Q: The target is a winged helix-turn-helix transcriptional regulator from Clostridia, possibly just one domain of it: MTDSDYARICKALGDGIRIKIFNILKKDKLTAYKILGKFDITQPTLSYHMRILTQSGLINAQKDGRWTYYSIDQTALEDFLDFLKS

The starting binder is this nanobody: QVQLQESGGGLVQAGGSLRLSCAASGSTDSIFYVGWYRQAPGKEREFVAGIFSEGKTLYADSVKGRFTISRDNDTVYLQMNSLKPEDTAVYYCAAIDDDDFLFEENYDYWGQGTQVTVSS

In silico complex, binder last:
């Protein structure tokens, strides 16, 4: 990843709601419906945050049948952690 | 296949009410989520309200307390009360067969739209 990619990840994590979404995804992948059910926020607000998280490369969206699952990209997370330690 | 048909638009004075209908026909059993969107001239289309097949409802902040979405069989309604000039727009209903409801570019079916005009 480039410095621009790392900056995008930093921006994605630089919000209280996005940190909370990241934390719930540590335990398991979740659908948009389940993520929305854990917060008292609107659909446009969740859409805004999820777009930032997925565009950063830190969160993946994968379809499985009728469901779209969001999960942490472990390769991106490991590369970002290595960047921070270096 | 699913077809969506909006109705109920029109001209109304500020403070008035309108009720929009979105009638779905075809293979409607697969619908997971129906959303209402609106687009004013020169503006981007924006989310208004939505309803999941199991009955949970969602609202944009700008319409909470004024608009109510509901469903009866294959028809979704949007009751719009306390209308304001800024509510003037073409209103579209849209439907999606799966959980990918966050992003409007992924919706499977769109209606043709119904004009709502709120005069001051």

How does it sit?

A: The structures and changes in binding described here are all computed, not measured. Numbering runs sequentially along each chain, not by an antibody scheme.

CDR3 makes much of the contact. Its Phe101, Leu102 and Phe103 lie against target helices bearing Ala32, Tyr33, Leu36, Gln43, Leu46, Ser47 and Met50. Its Asp97, Asp98 and Asp99 meet the target's Lys63, Arg66 and Trp67, and its Glu105 pairs with target Arg51. CDR1, CDR2 and the framework add contacts around these. Each round mutates the best nanobody so far, called the reference.

Q: Is predicted binding gained or reduced with leucine 58 to phenylalanine plus tyrosine 107 to valine?

A: Reduced. In the reference, CDR2's Leu58 rests against target Leu36 and Gln43, and CDR3's Tyr107 hydrogen-bonds to that glutamine. The variant has no reliable pose. Extra bulk at 58 or the missing hydroxyl at 107 could be responsible.

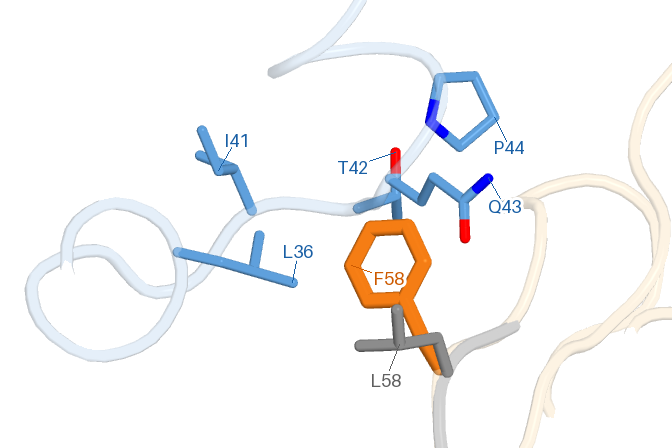
Leucine 58 to phenylalanine, overlaid on the reference pose near target Leu36 and Gln43, with the old side chain gray, the new one orange and target residues blue. The close-ups each come from a single predicted structure, whose polar contacts are dashed; some don't hold up in repeat predictions, and the text doesn't count them.

Q: Does lysine 56 to arginine compromise predicted binding?

A: No, it's an improvement. This CDR2 lysine only grazes target Tyr33 and Gly37. Arginine lies against target Leu36 and hydrogen-bonds to its backbone, plausibly helped by its broad guanidinium group. Although the binder's Phe103 loses touch with target Met50, this becomes the reference.

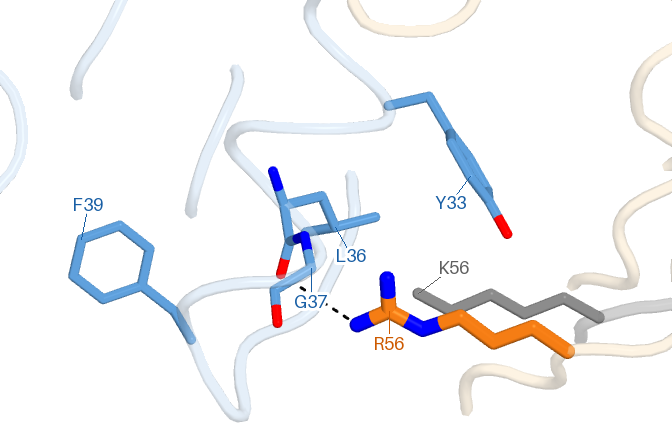
Lysine 56 to arginine, with target Tyr33, Leu36 and Gly37.

Q: Where does phenylalanine 32 to isoleucine, with tyrosine 107 to arginine, stand in the predictions?

A: Far behind the reference. CDR1's Phe32 sits against target Tyr33 and Trp67, while Tyr107 now only brushes target Gln43. With both rings replaced, no dependable pose emerges, and this round cannot divide the blame.

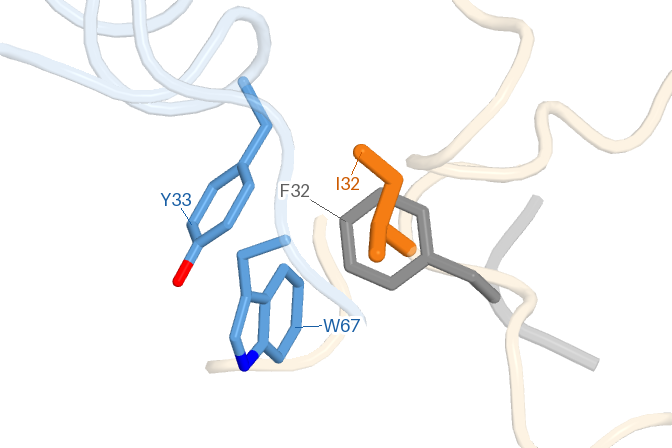
Phenylalanine 32 to isoleucine, with target Tyr33 and Trp67.

Q: Should aspartate 97 to glutamate bind worse than the reference?

A: No, it should bind about the same. This CDR3 residue hydrogen-bonds to target Arg66 through its backbone, which either side chain allows. The binder's Arg56 loses its contacts with target Leu36, and the mutation is not kept.

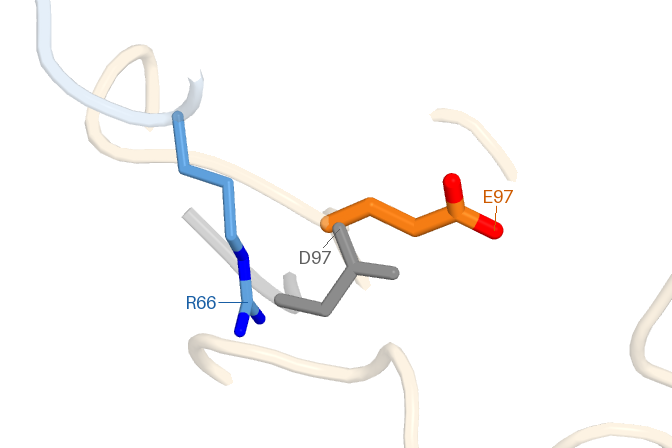
Aspartate 97 to glutamate, with target Arg66.

Q: What's the likely effect of aspartate 100 to isoleucine?

A: Likely a large loss in binding, with no trustworthy pose. Asp100 in CDR3 hardly reaches target Thr68, so its contacts don't explain this. Perhaps the loop needs a small, charged residue here.

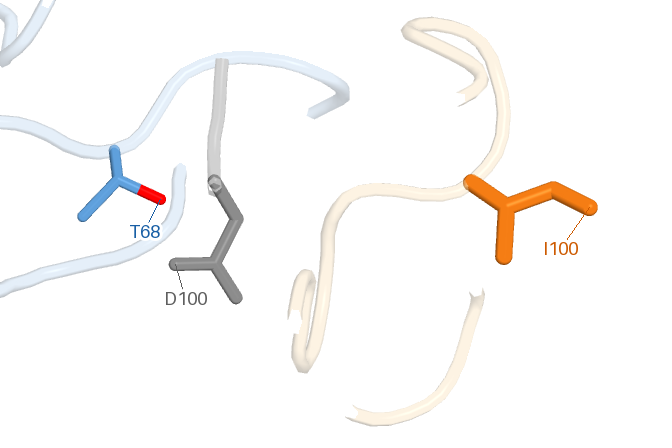
Aspartate 100 to isoleucine, overlaid on the reference pose beside target Thr68.

Q: With phenylalanine 32 to isoleucine alone, is the nanobody expected to hold on as well?

A: No, it is predicted to hold on less well. The ring's packing against target Tyr33 and Trp67 gives way to glancing contact with Arg66 and Trp67. A flat aromatic face probably suits these neighbours better than a short, branched chain.

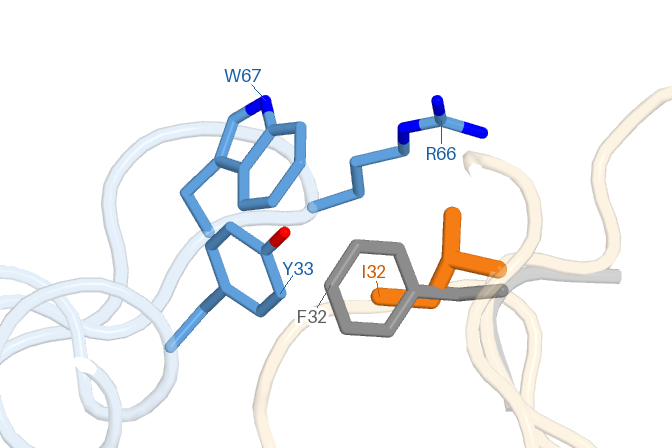
Phenylalanine 32 to isoleucine, with target Tyr33, Arg66 and Trp67.

Q: Is predicted binding gained or reduced with serine 30 to aspartate plus leucine 102 to methionine?

A: Neither; it's essentially unchanged. Asp30 in CDR1 keeps serine's backbone hydrogen bond to target Arg66 and adds a salt bridge to it. Met102 reproduces leucine's packing on target Ala32, Leu46, Ser47, Met50 and Tyr70, as a flexible hydrophobic chain might. Neither mutation is kept.

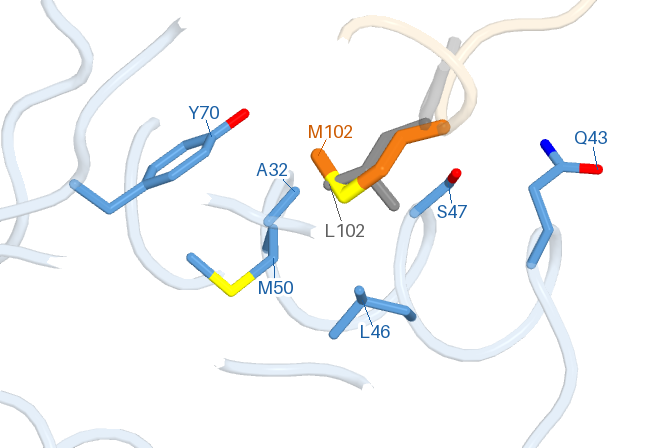
Leucine 102 to methionine, with target Ala32, Leu46, Ser47, Met50 and Tyr70.

Q: Does phenylalanine 101 to leucine compromise predicted binding?

A: Yes, severely. Phe101 nestles among target Ala32, Tyr33, Leu36 and Gln43, with its backbone hydrogen-bonded to the glutamine. The leucine variant finds no convincing pose, suggesting that this site needs the ring's size and shape as well as its hydrophobicity.

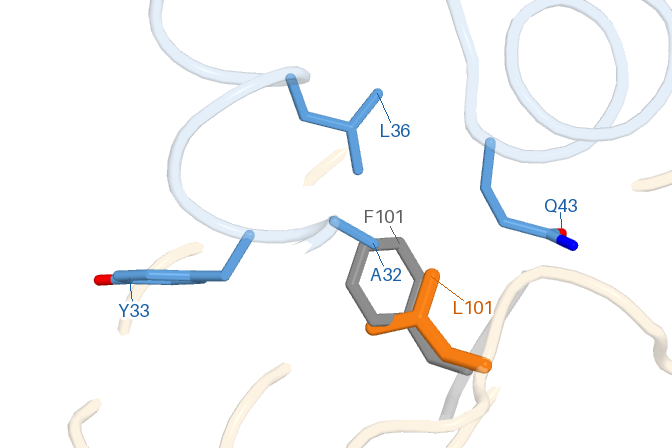
Phenylalanine 101 to leucine, with target Ala32, Tyr33, Leu36 and Gln43.

Q: Where do the predictions place phenylalanine 103 to aspartate?

A: Behind the reference. The ring lies against target Ser47 and Arg51, whereas aspartate merely skims Gln43 and forms no salt bridge with the arginine. Framework Tyr37 also loses its hydrogen bond to target Gln43. Covering this helix seems to matter more than offering an opposite charge.

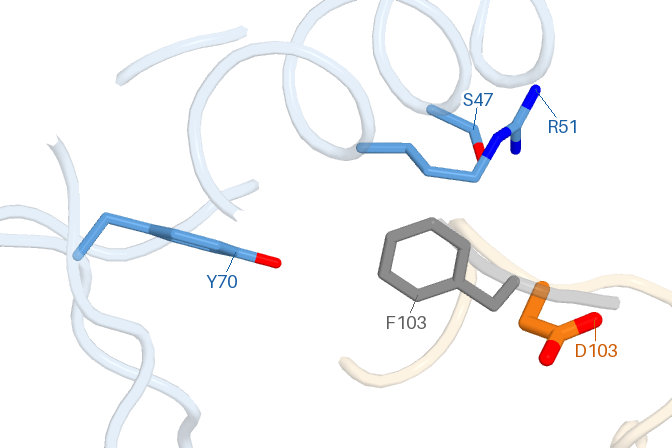
Phenylalanine 103 to aspartate, with target Ser47, Arg51 and Tyr70.

Q: Should phenylalanine 32 to leucine, with phenylalanine 101 to leucine, bind worse?

A: Yes, it is expected to be far worse. The rings that meet target Tyr33 and Trp67 from CDR1, and the Ala32 and Leu36 patch from CDR3, are both gone, and the pose is uncertain. Leu101 alone already causes a large loss, so little can be learned about Leu32.

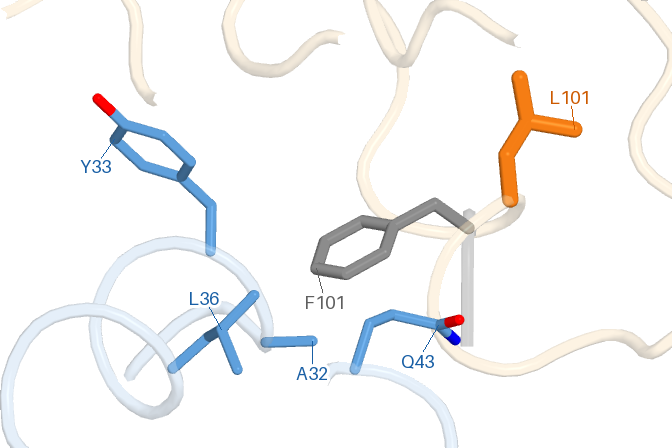
Phenylalanine 101 to leucine, with target Ala32, Tyr33, Leu36 and Gln43.

Q: What's the likely effect of aspartate 97 to glutamate plus aspartate 98 to threonine?

A: Likely a gain in binding. Glu97 retains the backbone bond to target Arg66. Thr98 still leans on that arginine but gives up aspartate's salt bridge with target Lys63. The binder's Phe103 regains target Met50, while its Arg56 leaves target Leu36. Since Glu97 alone changes little, Thr98 probably makes the difference, by itself or in partnership, though the contacts don't clearly show why. Both mutations enter the reference.

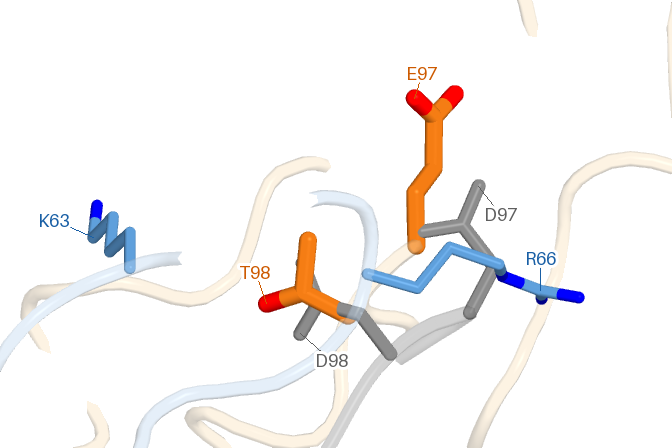
Aspartate 98 to threonine and aspartate 97 to glutamate, with target Lys63 and Arg66.

Q: With leucine 58 to isoleucine and aspartate 99 to phenylalanine, is it expected to hold on as well?

A: No, the predicted hold is much weaker. Residue 58 shifts from target Leu36 to Gln43. Phe99 keeps the backbone pairing with target Arg66 and packs against Arg66 and Trp67, but cannot make aspartate's hydrogen bond to the target's Thr68 backbone. The binder's Tyr33 and Phe47 also lose target Gln43, despite new packing elsewhere. The lost polar anchor at 99 may matter, but neither mutation is isolated.

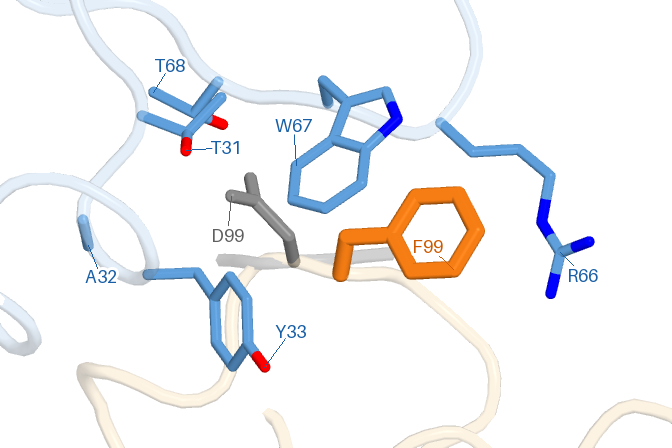
Aspartate 99 to phenylalanine, with target Ala32, Tyr33, Arg66, Trp67 and Thr68.

Q: Is predicted binding gained or reduced with leucine 102 to histidine?

A: Greatly reduced, and no pose is assured. Leucine fits among target Ala32, Leu46, Ser47 and Met50. That mostly nonpolar pocket accepted methionine and presumably suits a rigid, polar ring poorly.

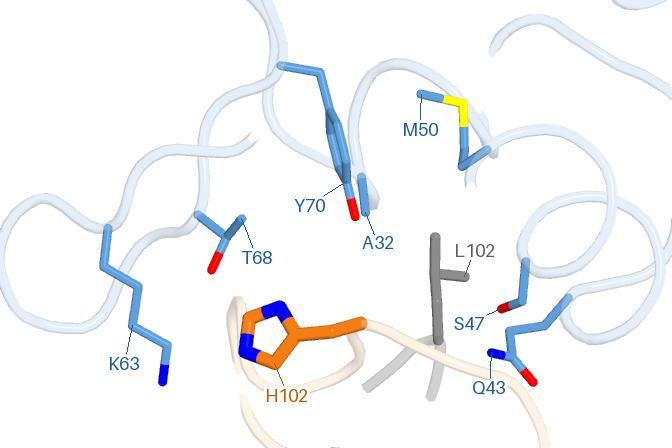
Leucine 102 to histidine, with target Ala32, Ser47, Met50 and Tyr70.

Q: Does leucine 58 to asparagine compromise predicted binding?

A: No, it improves it, and this becomes the reference. Leucine packs against target Leu36, while asparagine scarcely meets Leu36 or Gln43, so local contacts don't explain the gain. Elsewhere, the binder's Asp99 settles against target Ala32 and hydrogen-bonds to the backbones of Ala32 and Tyr33, although framework Tyr37 loses its bond to target Gln43. The mutation may let CDR3 seat better.

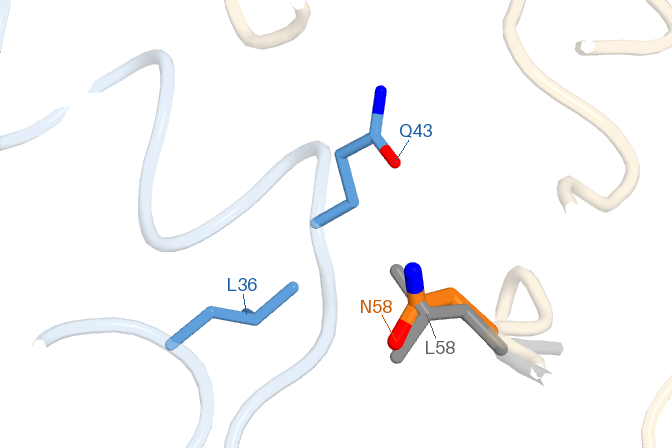
Leucine 58 to asparagine, with target Leu36 and Gln43.

Q: Where does aspartate 29 to isoleucine stand in predicted binding?

A: Level with the reference, which stays as it is. Neither side chain at this CDR1 position makes lasting contact with the target, which probably explains why so different a residue is tolerated.

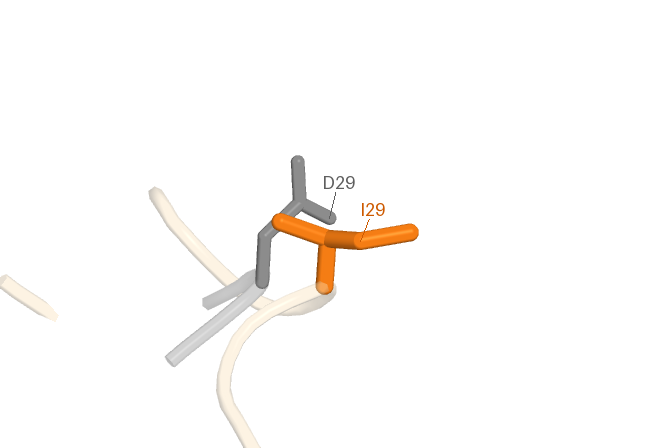
Aspartate 29 to isoleucine, with no target residue near enough to draw.

Q: Should the nanobody's tyrosine 33 to glutamate bind worse?

A: Yes, it is predicted to fall below the reference. This CDR1 tyrosine both packs against and hydrogen-bonds to target Gln43, which glutamate hardly reaches. The binder's Asp99 also shifts, losing its packing on target Ala32 and its bond to target Tyr33 while gaining one to Thr68. Tyrosine's long ring and hydroxyl seem well matched to the glutamine.

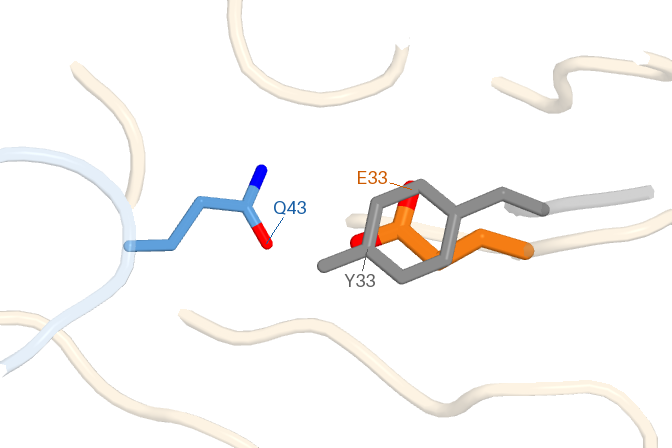
Tyrosine 33 to glutamate, with target Gln43.

Q: What's the likely effect of asparagine 58 to aspartate plus leucine 102 to valine?

A: Likely a large loss. Asp58 gains packing on target Thr42 and a hydrogen bond to the Gln43 backbone. Val102 still makes backbone hydrogen bonds, but packs on target Gln43 instead of Ala32, Leu46, Ser47 and Met50. The binder's Tyr33 loses its bond to Gln43. Valine may be too short for the pocket, though the new charge at 58 could contribute.

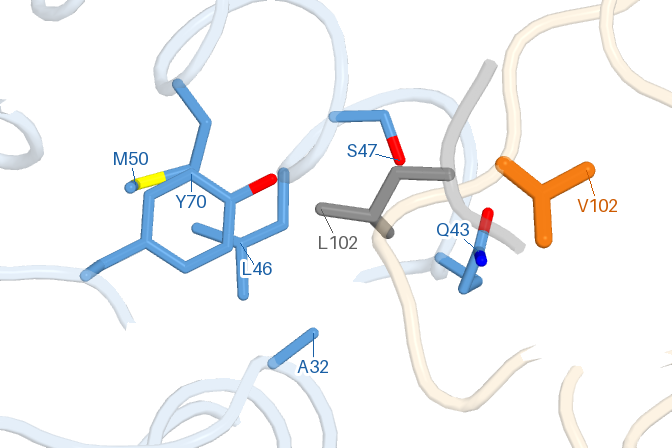
Leucine 102 to valine, with target Ala32, Gln43, Leu46, Ser47 and Met50.

Q: With phenylalanine 32 to tyrosine and aspartate 100 to glutamine, is it expected to hold on as well?

A: No, it is predicted to hold far less well, with no credible pose. In the reference, Phe32 lies against target Arg66 and Trp67, and Asp100 now forms a salt bridge with target Lys63. Losing that charge would fit the earlier isoleucine result at 100, but the added hydroxyl at 32 cannot be ruled out.

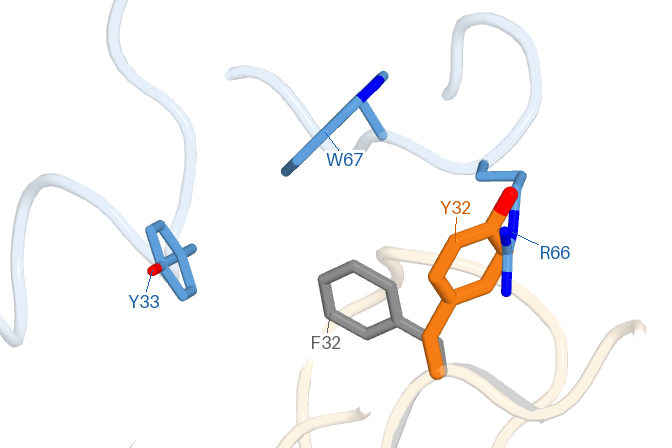
Phenylalanine 32 to tyrosine, overlaid on the reference pose near target Tyr33, Arg66 and Trp67.

Q: Which design is best overall?

A: The one carrying lysine 56 to arginine, leucine 58 to asparagine, aspartate 97 to glutamate and aspartate 98 to threonine. It is predicted to bind far better than the start, with a confidently modelled interface in which Arg56 now packs on target Tyr33 and hydrogen-bonds to its backbone.

Its sequence is: QVQLQESGGGLVQAGGSLRLSCAASGSTDSIFYVGWYRQAPGKEREFVAGIFSEGRTNYADSVKGRFTISRDNDTVYLQMNSLKPEDTAVYYCAAIETDDFLFEENYDYWGQGTQVTVSS

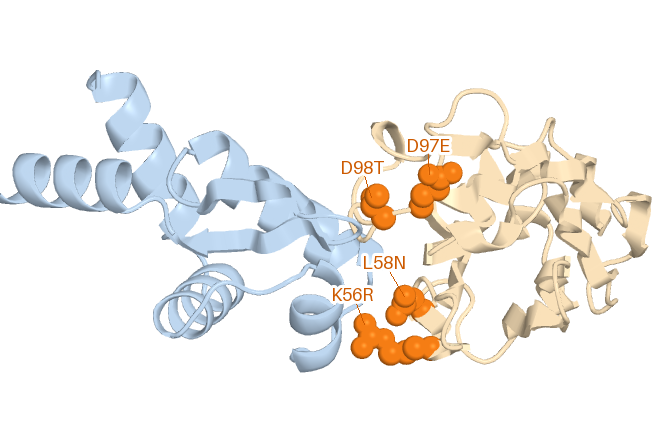
The final complex, with the target pale blue, the binder pale orange and side chains that differ from the start as orange spheres.

Q: What does this target want from a binder?

A: The predictions favor a hydrophobic CDR3 tip against the target's helices: phenylalanine at 101, leucine or perhaps methionine at 102, and phenylalanine at 103. Just before it, they favor keeping Asp99, which bonds to the target's backbone, and Asp100, which pairs with target Lys63. In CDR1, they favor Phe32 against target Trp67 and Tyr33 against target Gln43.

The predicted gains come around this core, from arginine at 56, asparagine at 58, and threonine at 98 alongside glutamate at 97. Position 29 appears tolerant.

The predictions argue against swapping the contacting rings for aliphatic or acidic side chains, putting a polar or probably a shorter residue at 102, or making 100 hydrophobic. An extra salt bridge is no guarantee of better predicted binding, and preserving the fit of CDR3 appears to count for more.